Fitting a nanobody to a Bro-N domain

The site on this bacterial Bro-N domain-containing protein mixes oily phenylalanines and isoleucines with glutamates, an arginine and exposed backbone. A binder has to cover the nonpolar surface while giving partners to the polar groups it takes out of water.

Target: MDTHLAVFEGKQIRKLMHHGEWWFSVTDICTVLTESPDGGAYWRKLKQRLLEEGSQVVTFCHGLKLEASDGKKYETDCANTEGVFRIIQSIP

Starting nanobody: QVQLAESGGGLVQPGGSLRLSCSASGGFSGFKGVGWYRQAPGKQRELVASIILTRSGFTNYADSVKGRFTISRDNVEKRVYLEMNNLKPEDTAVYYCNALKGSSDYWGQGTQVTVSS

Co-folded model of the target and the binder:
């Protein structure tokens, strides 16, 4: 229910407990790995490419509500441990 | 053609340790990560540990094995290891090595781990 933080590559990413396992913000992972000013935009383009290629990677993502810097919760693509493993391998 | 091979499985008492090894024909060049999965009878296959082979060597673990299992890479021997400590009966499963190269998904044949008195 509550948004928590994890350390990923020396930076913080959002996570939450959902159905007995941790789920991590995909857009935060993208921001950290690509150092993009807009990890959400990066993820949207990557997600589109993966879907067009017929990749199964996107099936590991689920929209979950995470707290943003404004204190409000927004639906955000999240991935469990396996999803993170698969998504990271898709980033150049 | 890449082929993955696991070794190191066996029968061990609760509280014991095993070290699994995964090798790839030609090494892991061109792979971005390696995962260890397990499948117990009647259950779905689950990822228990993963390592990203680029940058800092990021590792991740399922909560059920965190603190007990360690995944690591040896570039000299071209292997990826899963050190399993404080083993429990619930860890009994066939363990598989998995790696992705391009769009191709590679799996080993599996190695049985049995934790029993």
């Amino acid at each position: 229910m509550d948004t928590h933080l994890a350390v990923f590559e020396g930076k913080q990413i959002r996570k939450l407990m959902h159905h007995g396992e941790w789920w991590f913000s995909v857009t935060d992972i993208c921001t950290v790995l690509t150092e993009s000013p807009d990890g959400g935009a990066y993820w949207r383009k990557l997600k589109q490419r993966l879907l067009e290629e017929g990749s199964q990677v996107v099936t590991f993502c689920h929209g979950l509500k995470l707290e943003a810097s404004d204190g409000k919760k927004y639906e955000t693509d999240c991935a469990n441990t396996e999803g993170v493993f698969r998504i990271i391998q898709s980033i150049p | 053609q890449v082929q993955l091979a696991e070794s190191g499985g066996g029968l061990v008492q609760p509280g014991g340790s095993l070290r699994l090894s995964c090798s790839a024909s030609g090494g892991f060049s061109g792979f971005k990560g390696v995962g260890w999965y397990r499948q117990a009878p009647g259950k779905q296959r689950e990822l228990v540990a993963s390592i990203i082979l680029t940058r800092s060597g990021f590792t991740n673990y399922a909560d059920s094995v965190k603190g007990r299992f360690t995944i690591s890479r040896d570039n000299v021997e071209k292997r990826v290891y899963l050190e399993m400590n404080n083993l429990k009966p619930e860890d009994t499963a066939v363990y598989y090595c998995n790696a992705l190269k391009g769009s191709s998904d590679y799996w080993g044949q599996g190695t049985q781990v049995t934790v029993s008195s």

Numbering runs sequentially along each chain, not by an antibody scheme. All structures and binding outcomes here are computed, not measured.

At the start, binder Leu47 and Ser50 rest on the target's helical Phe85, while binder Tyr37, Asn98 and Asp105 engage target Arg86. The nanobody's CDR2 loop reaches target Phe8 and Glu9, and CDR1 reaches target Ile91. Each step mutates the running best nanobody and is compared with it.

Step 1. In what direction, if any, would Lys32 to Arg with Gly33 to Ala move predicted binding? Prediction: upward, and both mutations carry forward. Lys32 hydrogen-bonds to the backbone of target Ile91; Arg32 bonds to that of target Pro92 and lies against Ile88 and Ile91. Ala33 puts a methyl on target Phe85, which glycine only grazes. Binder Tyr37 also gains contact with that ring but loses its bond to target Arg86. Better nonpolar coverage may explain the gain, though neither mutation is tested alone.

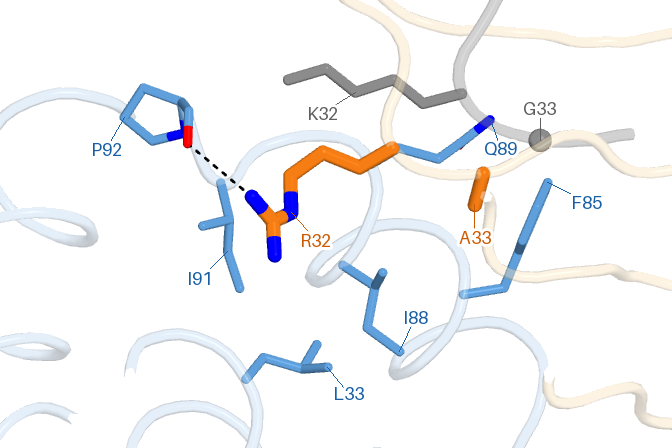
Lys32 to Arg and Gly33 to Ala, with old side chains gray, new ones orange, and target residues including Phe85, Ile88, Ile91 and Pro92 blue. Dashes in these pictures mark polar contacts in a single prediction; the description keeps to bonds found in a majority of the models.

Step 2. Ala33 to Thr with Phe58 to Ile would impair modelled recognition: true? Prediction: true, severely. Ala33 touches target Phe85 and Phe58 touches target Phe8, but the variant cannot be placed reliably. Both new side chains branch near the backbone and may fit poorly against these rings.

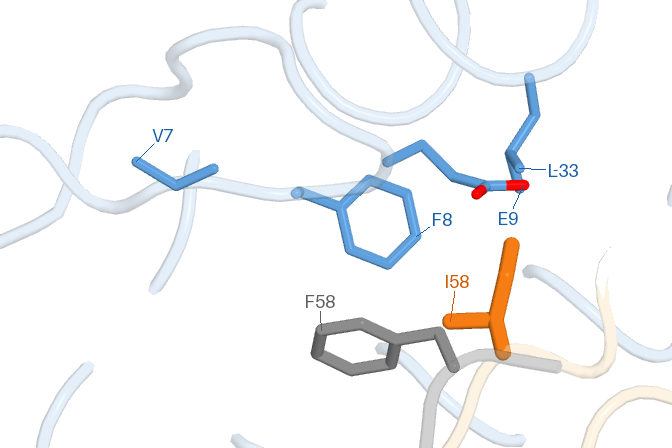
Phe58 to Ile, with target Val7, Phe8, Glu9 and Leu33.

Step 3. Does Ser50 to Asn with Phe58 to Tyr enhance expected affinity over the running best? Prediction: no, it is greatly diminished. The old residues meet target Phe85 and Phe8, respectively, and no dependable complex emerges with the new ones. An amide or an added hydroxyl may be hard to accommodate beside those rings.

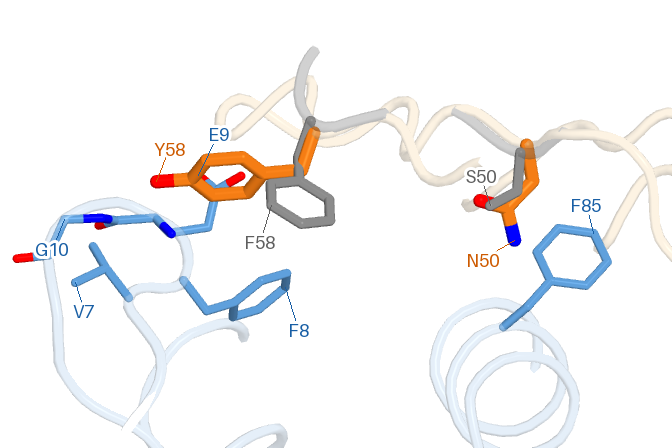
Ser50 to Asn and Phe58 to Tyr, overlaid on the earlier pose, with target Phe8, Glu9 and Phe85.

Step 4. A quick check on Ala33 to Thr with Asp105 to Glu: gain, loss, or wash? Prediction: loss. Thr33 stays on target Phe85 and adds a hydrogen bond to Gln89, while Glu105 preserves the salt bridge to target Arg86. However, binder Arg32 loses its hold on target Ile88, Ile91 and Pro92. The cost at that neighbor plausibly outweighs the new contacts.

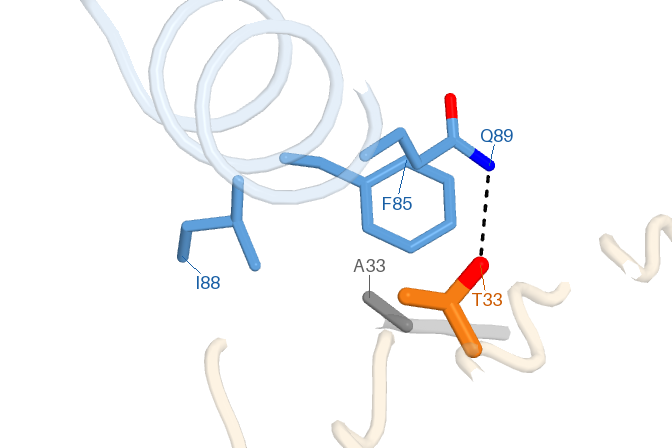
Ala33 to Thr, with target Phe85, Ile88 and Gln89.

Step 5. Does Arg32 to Ile with Ala33 to Gly reduce predicted binding? Prediction: yes, sharply, leaving the binder's position uncertain. Isoleucine's side chain cannot replace arginine's hydrogen bond to the target's Pro92 backbone, and glycine removes the methyl on target Phe85. Either loss could matter.

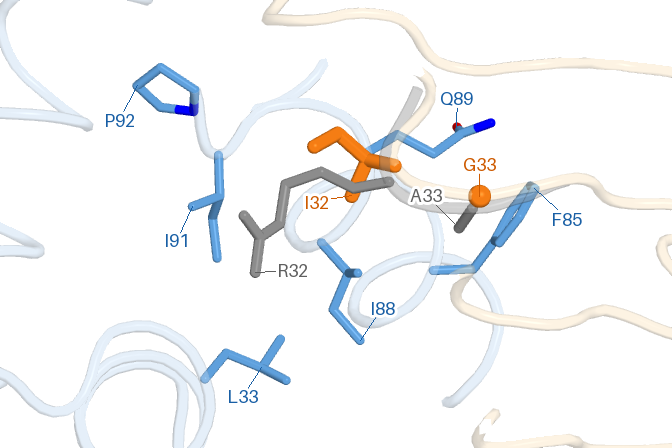
Arg32 to Ile and Ala33 to Gly, overlaid on the earlier pose, with target Phe85, Ile88, Ile91 and Pro92.

Step 6. Which way, if any, would Ile52 to Leu with Asp105 to Ser move computed binding? Prediction: far downward, with no trustworthy arrangement. Ile52 nestles against target Phe8 and Ile88, and Asp105 pairs with target Arg86. Leucine changes the shape and serine removes the charge, so separate anchors may weaken together.

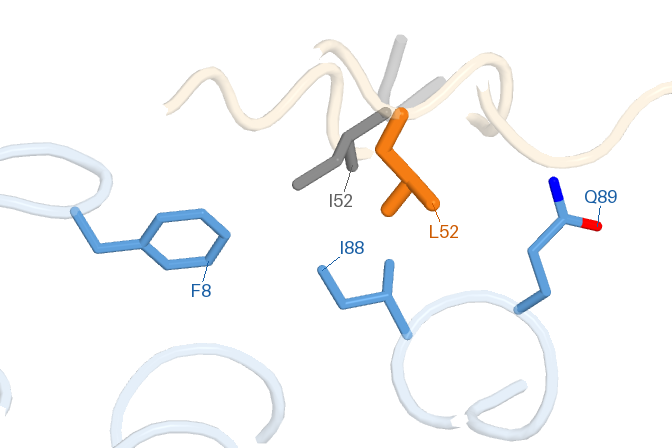
Ile52 to Leu, with target Phe8, Ile88 and Gln89.

Step 7. Arg32 to Ile with Asn98 to Glu would impair predicted recognition: true? Prediction: true, by a wide margin. Arg32 holds the target's Ile91 and Pro92 loop, and Asn98 hydrogen-bonds to target Arg86 and Gln89. The variant has no reliable placement. Glutamate could in principle pair with arginine, but both mutations remove side-chain hydrogen-bond donors, a possible cause.

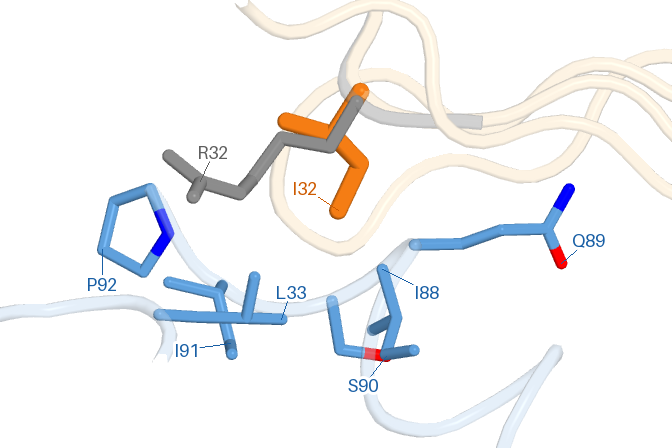
Arg32 to Ile, overlaid on the earlier pose, with target Ile88, Ile91 and Pro92.

Step 8. Does Ser56 to Lys with Phe58 to Asp enhance modelled affinity? Prediction: yes, and this becomes the running best. Ser56's hydrogen bond to target Glu9 gives way to Lys56 lying along Glu9 and Gly10. Position 58 trades ring contact with target Phe8 for hydrogen bonds with Glu9 involving each residue's backbone. Binder Ile52 and Thr54 also close against that glutamate. Asp58 brings like charges together, but the new bonds and nearby lysine may compensate.

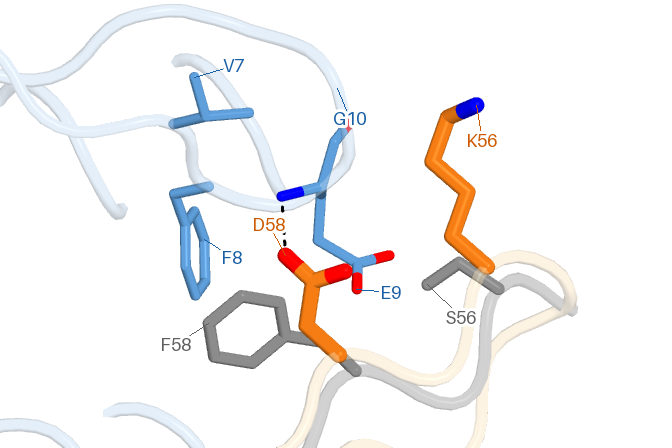
Ser56 to Lys and Phe58 to Asp, with target Val7, Phe8, Glu9 and Gly10.

Step 9. Ile52 to Leu with Ser103 to Asp: gain, loss, or wash? Prediction: loss. Leu52 retains isoleucine's contacts with target Phe8, Glu9 and Ile88. Ser103 brushes target Glu53, whereas Asp103 has no lasting partner, and binder Lys56 slips off target Gly10. These small changes do not clearly explain the result; leucine's shape or repulsion between the acids could contribute.

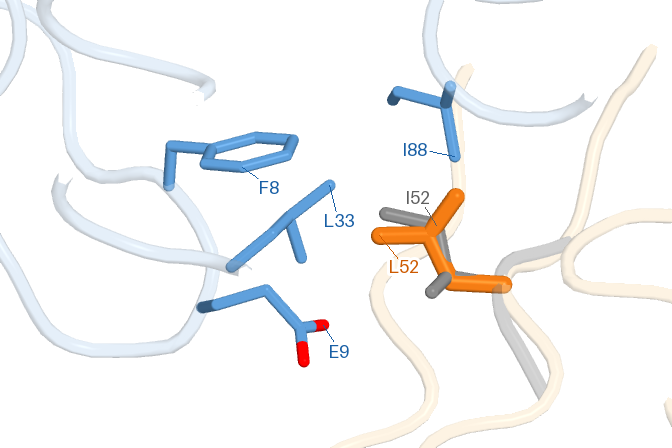
Ile52 to Leu, with target Phe8, Glu9, Leu33 and Ile88.

Step 10. Does Gly35 to Ser with Ile52 to Leu reduce expected binding? Prediction: yes, greatly, and no convincing complex forms. Gly35 just reaches target Phe85, so serine may crowd that spot. Leucine again replaces the isoleucine against target Phe8, Glu9 and Ile88. Every variant carrying Leu52 fares worse, though always with a second mutation.

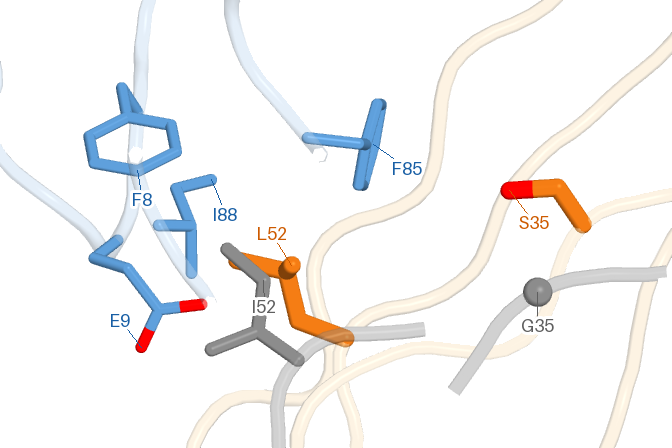
Gly35 to Ser and Ile52 to Leu, with target Phe8, Glu9, Phe85 and Ile88.

Step 11. In what direction, if any, would Leu100 to Tyr with Asp105 to Phe move modelled binding? Prediction: steeply downward. Leu100 leans on target Gln89 and Asp105 balances target Arg86; the variant finds no settled position. Phenylalanine cannot make the salt bridge, and the larger rings may crowd the helix.

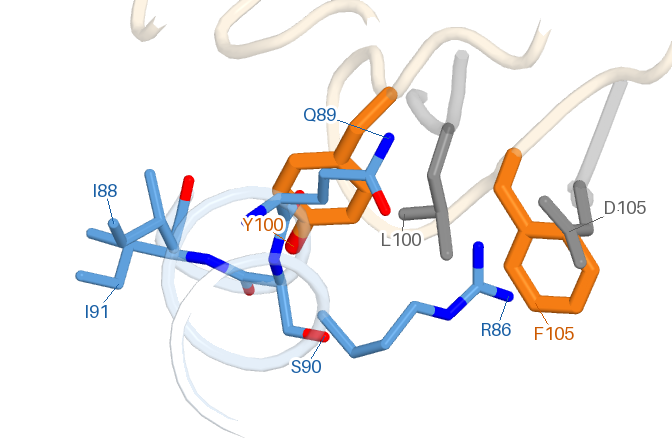
Leu100 to Tyr and Asp105 to Phe, overlaid on the earlier pose, with target Arg86 and Gln89.

Step 12. Arg32 to Asp with Ala33 to Gly would impair computed recognition: true? Prediction: true, heavily, with no credible placement. In the running best, Arg32 bonds to the backbones of both target Ile91 and Pro92. Short, negative aspartate is probably a poor partner for their carbonyl oxygens, and glycine again withdraws the methyl from target Phe85.

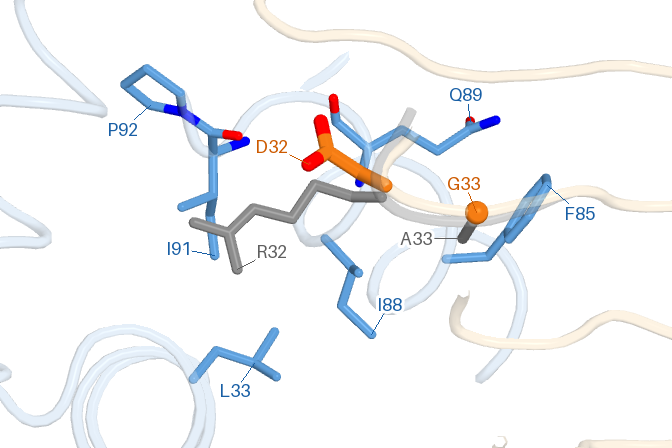
Arg32 to Asp and Ala33 to Gly, overlaid on the earlier pose, with target Phe85, Ile91 and Pro92.

Step 13. Does Gly35 to Leu with Lys56 to Arg enhance predicted affinity? Prediction: no, it is much diminished. The binder docks differently, with Leu35 on target Leu51 instead of near Phe85. Arg56 has no steady partner, whereas lysine lies along target Glu9 and Gly10. Together with step 10, this suggests little room at position 35.

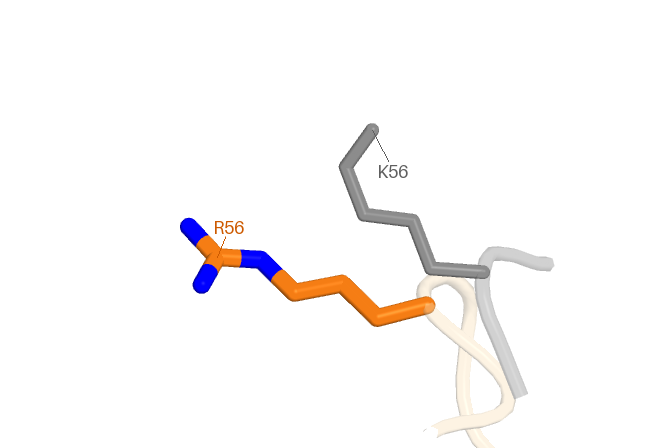
Lys56 to Arg, with the old binder overlaid on the new pose and no target residue near enough to draw.

Step 14. A quick check on Thr54 to Val with Leu100 to Ile: gain, loss, or wash? Prediction: loss. Valine replaces threonine's hydroxyl with a methyl, losing the hydrogen bond and most contact with target Glu9. Ile100 stays against target Gln89 and adds a bond through its own backbone. Binder Arg55 gains contacts but approaches the like-charged target Lys11. The missing hydroxyl is a plausible, unproven cause.

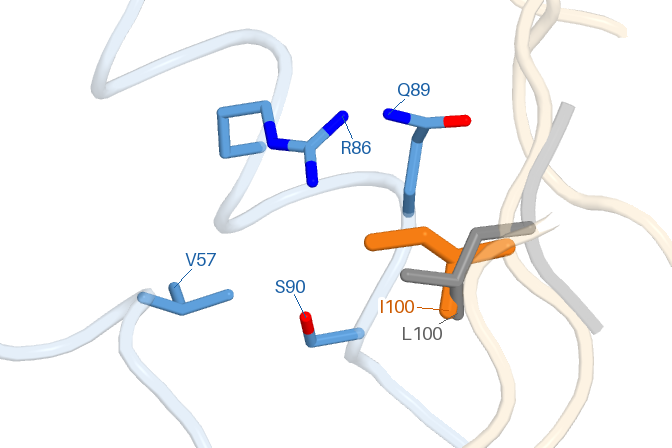
Leu100 to Ile, with target Val57, Arg86, Gln89 and Ser90.

Step 15. Does Asp58 to Tyr with Asp105 to Thr reduce computed binding? Prediction: yes. The binder shifts: position 58 leaves target Glu9 to bond with Lys15 and lie against Trp22 and Phe24, while Thr105 loses the bridge to target Arg86. Binder Arg32 moves from target Ile91 and Pro92 to Phe8 and Glu9. The new contacts apparently do not repay those surrendered.

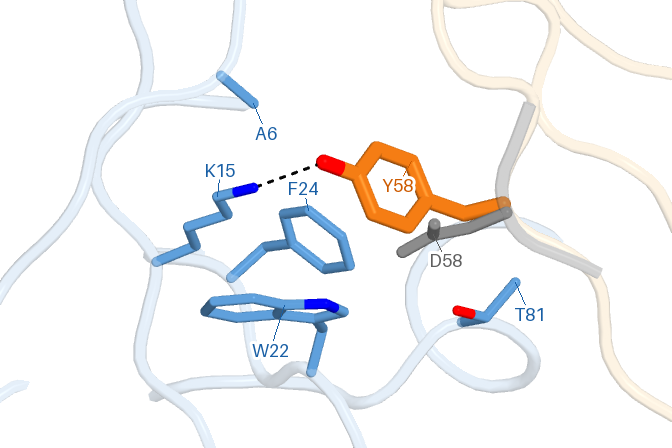
Asp58 to Tyr, with the old binder overlaid on the new pose, near target Lys15, Trp22 and Phe24.

Step 16. Which way, if any, would Arg32 to Gly with Ser103 to Arg move expected binding? Prediction: far downward, and the complex becomes uncertain. Glycine removes the side chain spanning target Ile88, Ile91 and Pro92. Ser103 only skims target Glu53, and any attraction arginine offers there seems insufficient.

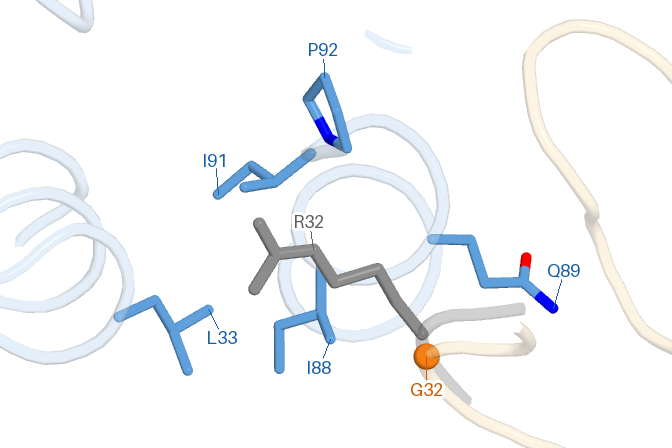
Arg32 to Gly, with target Ile88, Ile91 and Pro92.

Step 17. Asp58 to Ser with Asp105 to Tyr would impair modelled recognition: true? Prediction: true, greatly. The aspartates' links to target Glu9 and Arg86 vanish as the binder sits elsewhere. Ser58 bonds to target Gly54 and Gln56, and Tyr105 meets target Val58, Cys61 and His62. As in step 15, one or both aspartates appear to help fix the orientation.

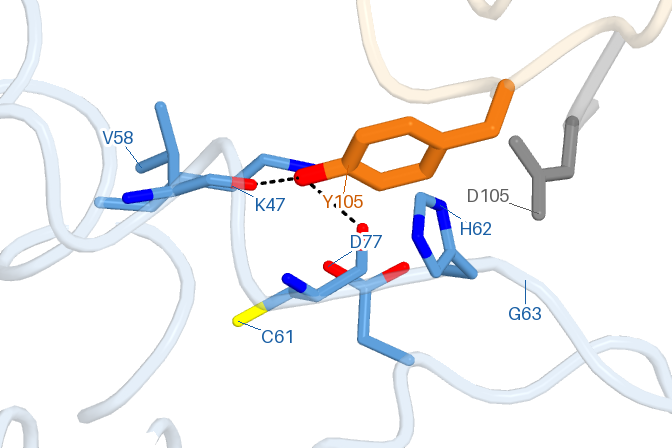
Asp105 to Tyr, with the old binder overlaid on the new pose, near target Val58, Cys61 and His62.

Step 18. Does Phe31 to Ile with Thr54 to Ser enhance predicted affinity? Prediction: yes, and both mutations are kept. Neither residue at position 31 makes lasting target contact. Ser54 preserves the hydrogen bond to target Glu9 while shedding threonine's packing against it. This fits a useful role for the hydroxyl, but the contacts do not explain the gain.

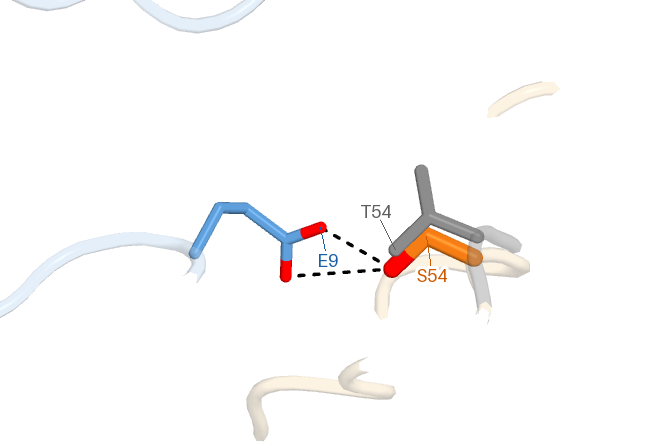
Thr54 to Ser, with target Glu9.

The best design overall comes from step 18 and is predicted to bind far better than the start, with a confidently modelled interface. It carries Phe31 to Ile, Lys32 to Arg, Gly33 to Ala, Thr54 to Ser, Ser56 to Lys and Phe58 to Asp.

Final nanobody: QVQLAESGGGLVQPGGSLRLSCSASGGFSGIRAVGWYRQAPGKQRELVASIILSRKGDTNYADSVKGRFTISRDNVEKRVYLEMNNLKPEDTAVYYCNALKGSSDYWGQGTQVTVSS

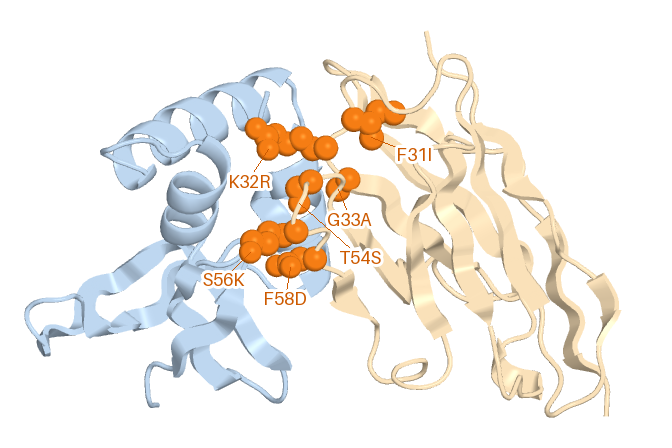
The final complex, with the target pale blue, the binder pale orange and side chains changed from the start as orange spheres.

What does this target want? Because the mutations come in pairs, individual preferences are inferred. The predictions favor compact binder residues, Ala33, Gly35 and Ser50, near target Phe85, with the unvaried framework residues Tyr37 and Leu47 completing its cover. They favor binder Ile52 against target Phe8 and Ile88, and a long hydrogen-bond donor, binder Arg32, at the target's Ile91 and Pro92 backbone.

Around target Glu9, they favor a polar binder cluster: a small hydroxyl at 54, lysine at 56 and aspartate at 58. Target Arg86 and Gln89 are best served by binder Asp105 and Asn98, with Leu100 alongside. The predictions discourage added bulk near target Phe85, leucine at binder position 52, and removing the binder's arginine at 32, hydroxyl at 54 or acid at 105.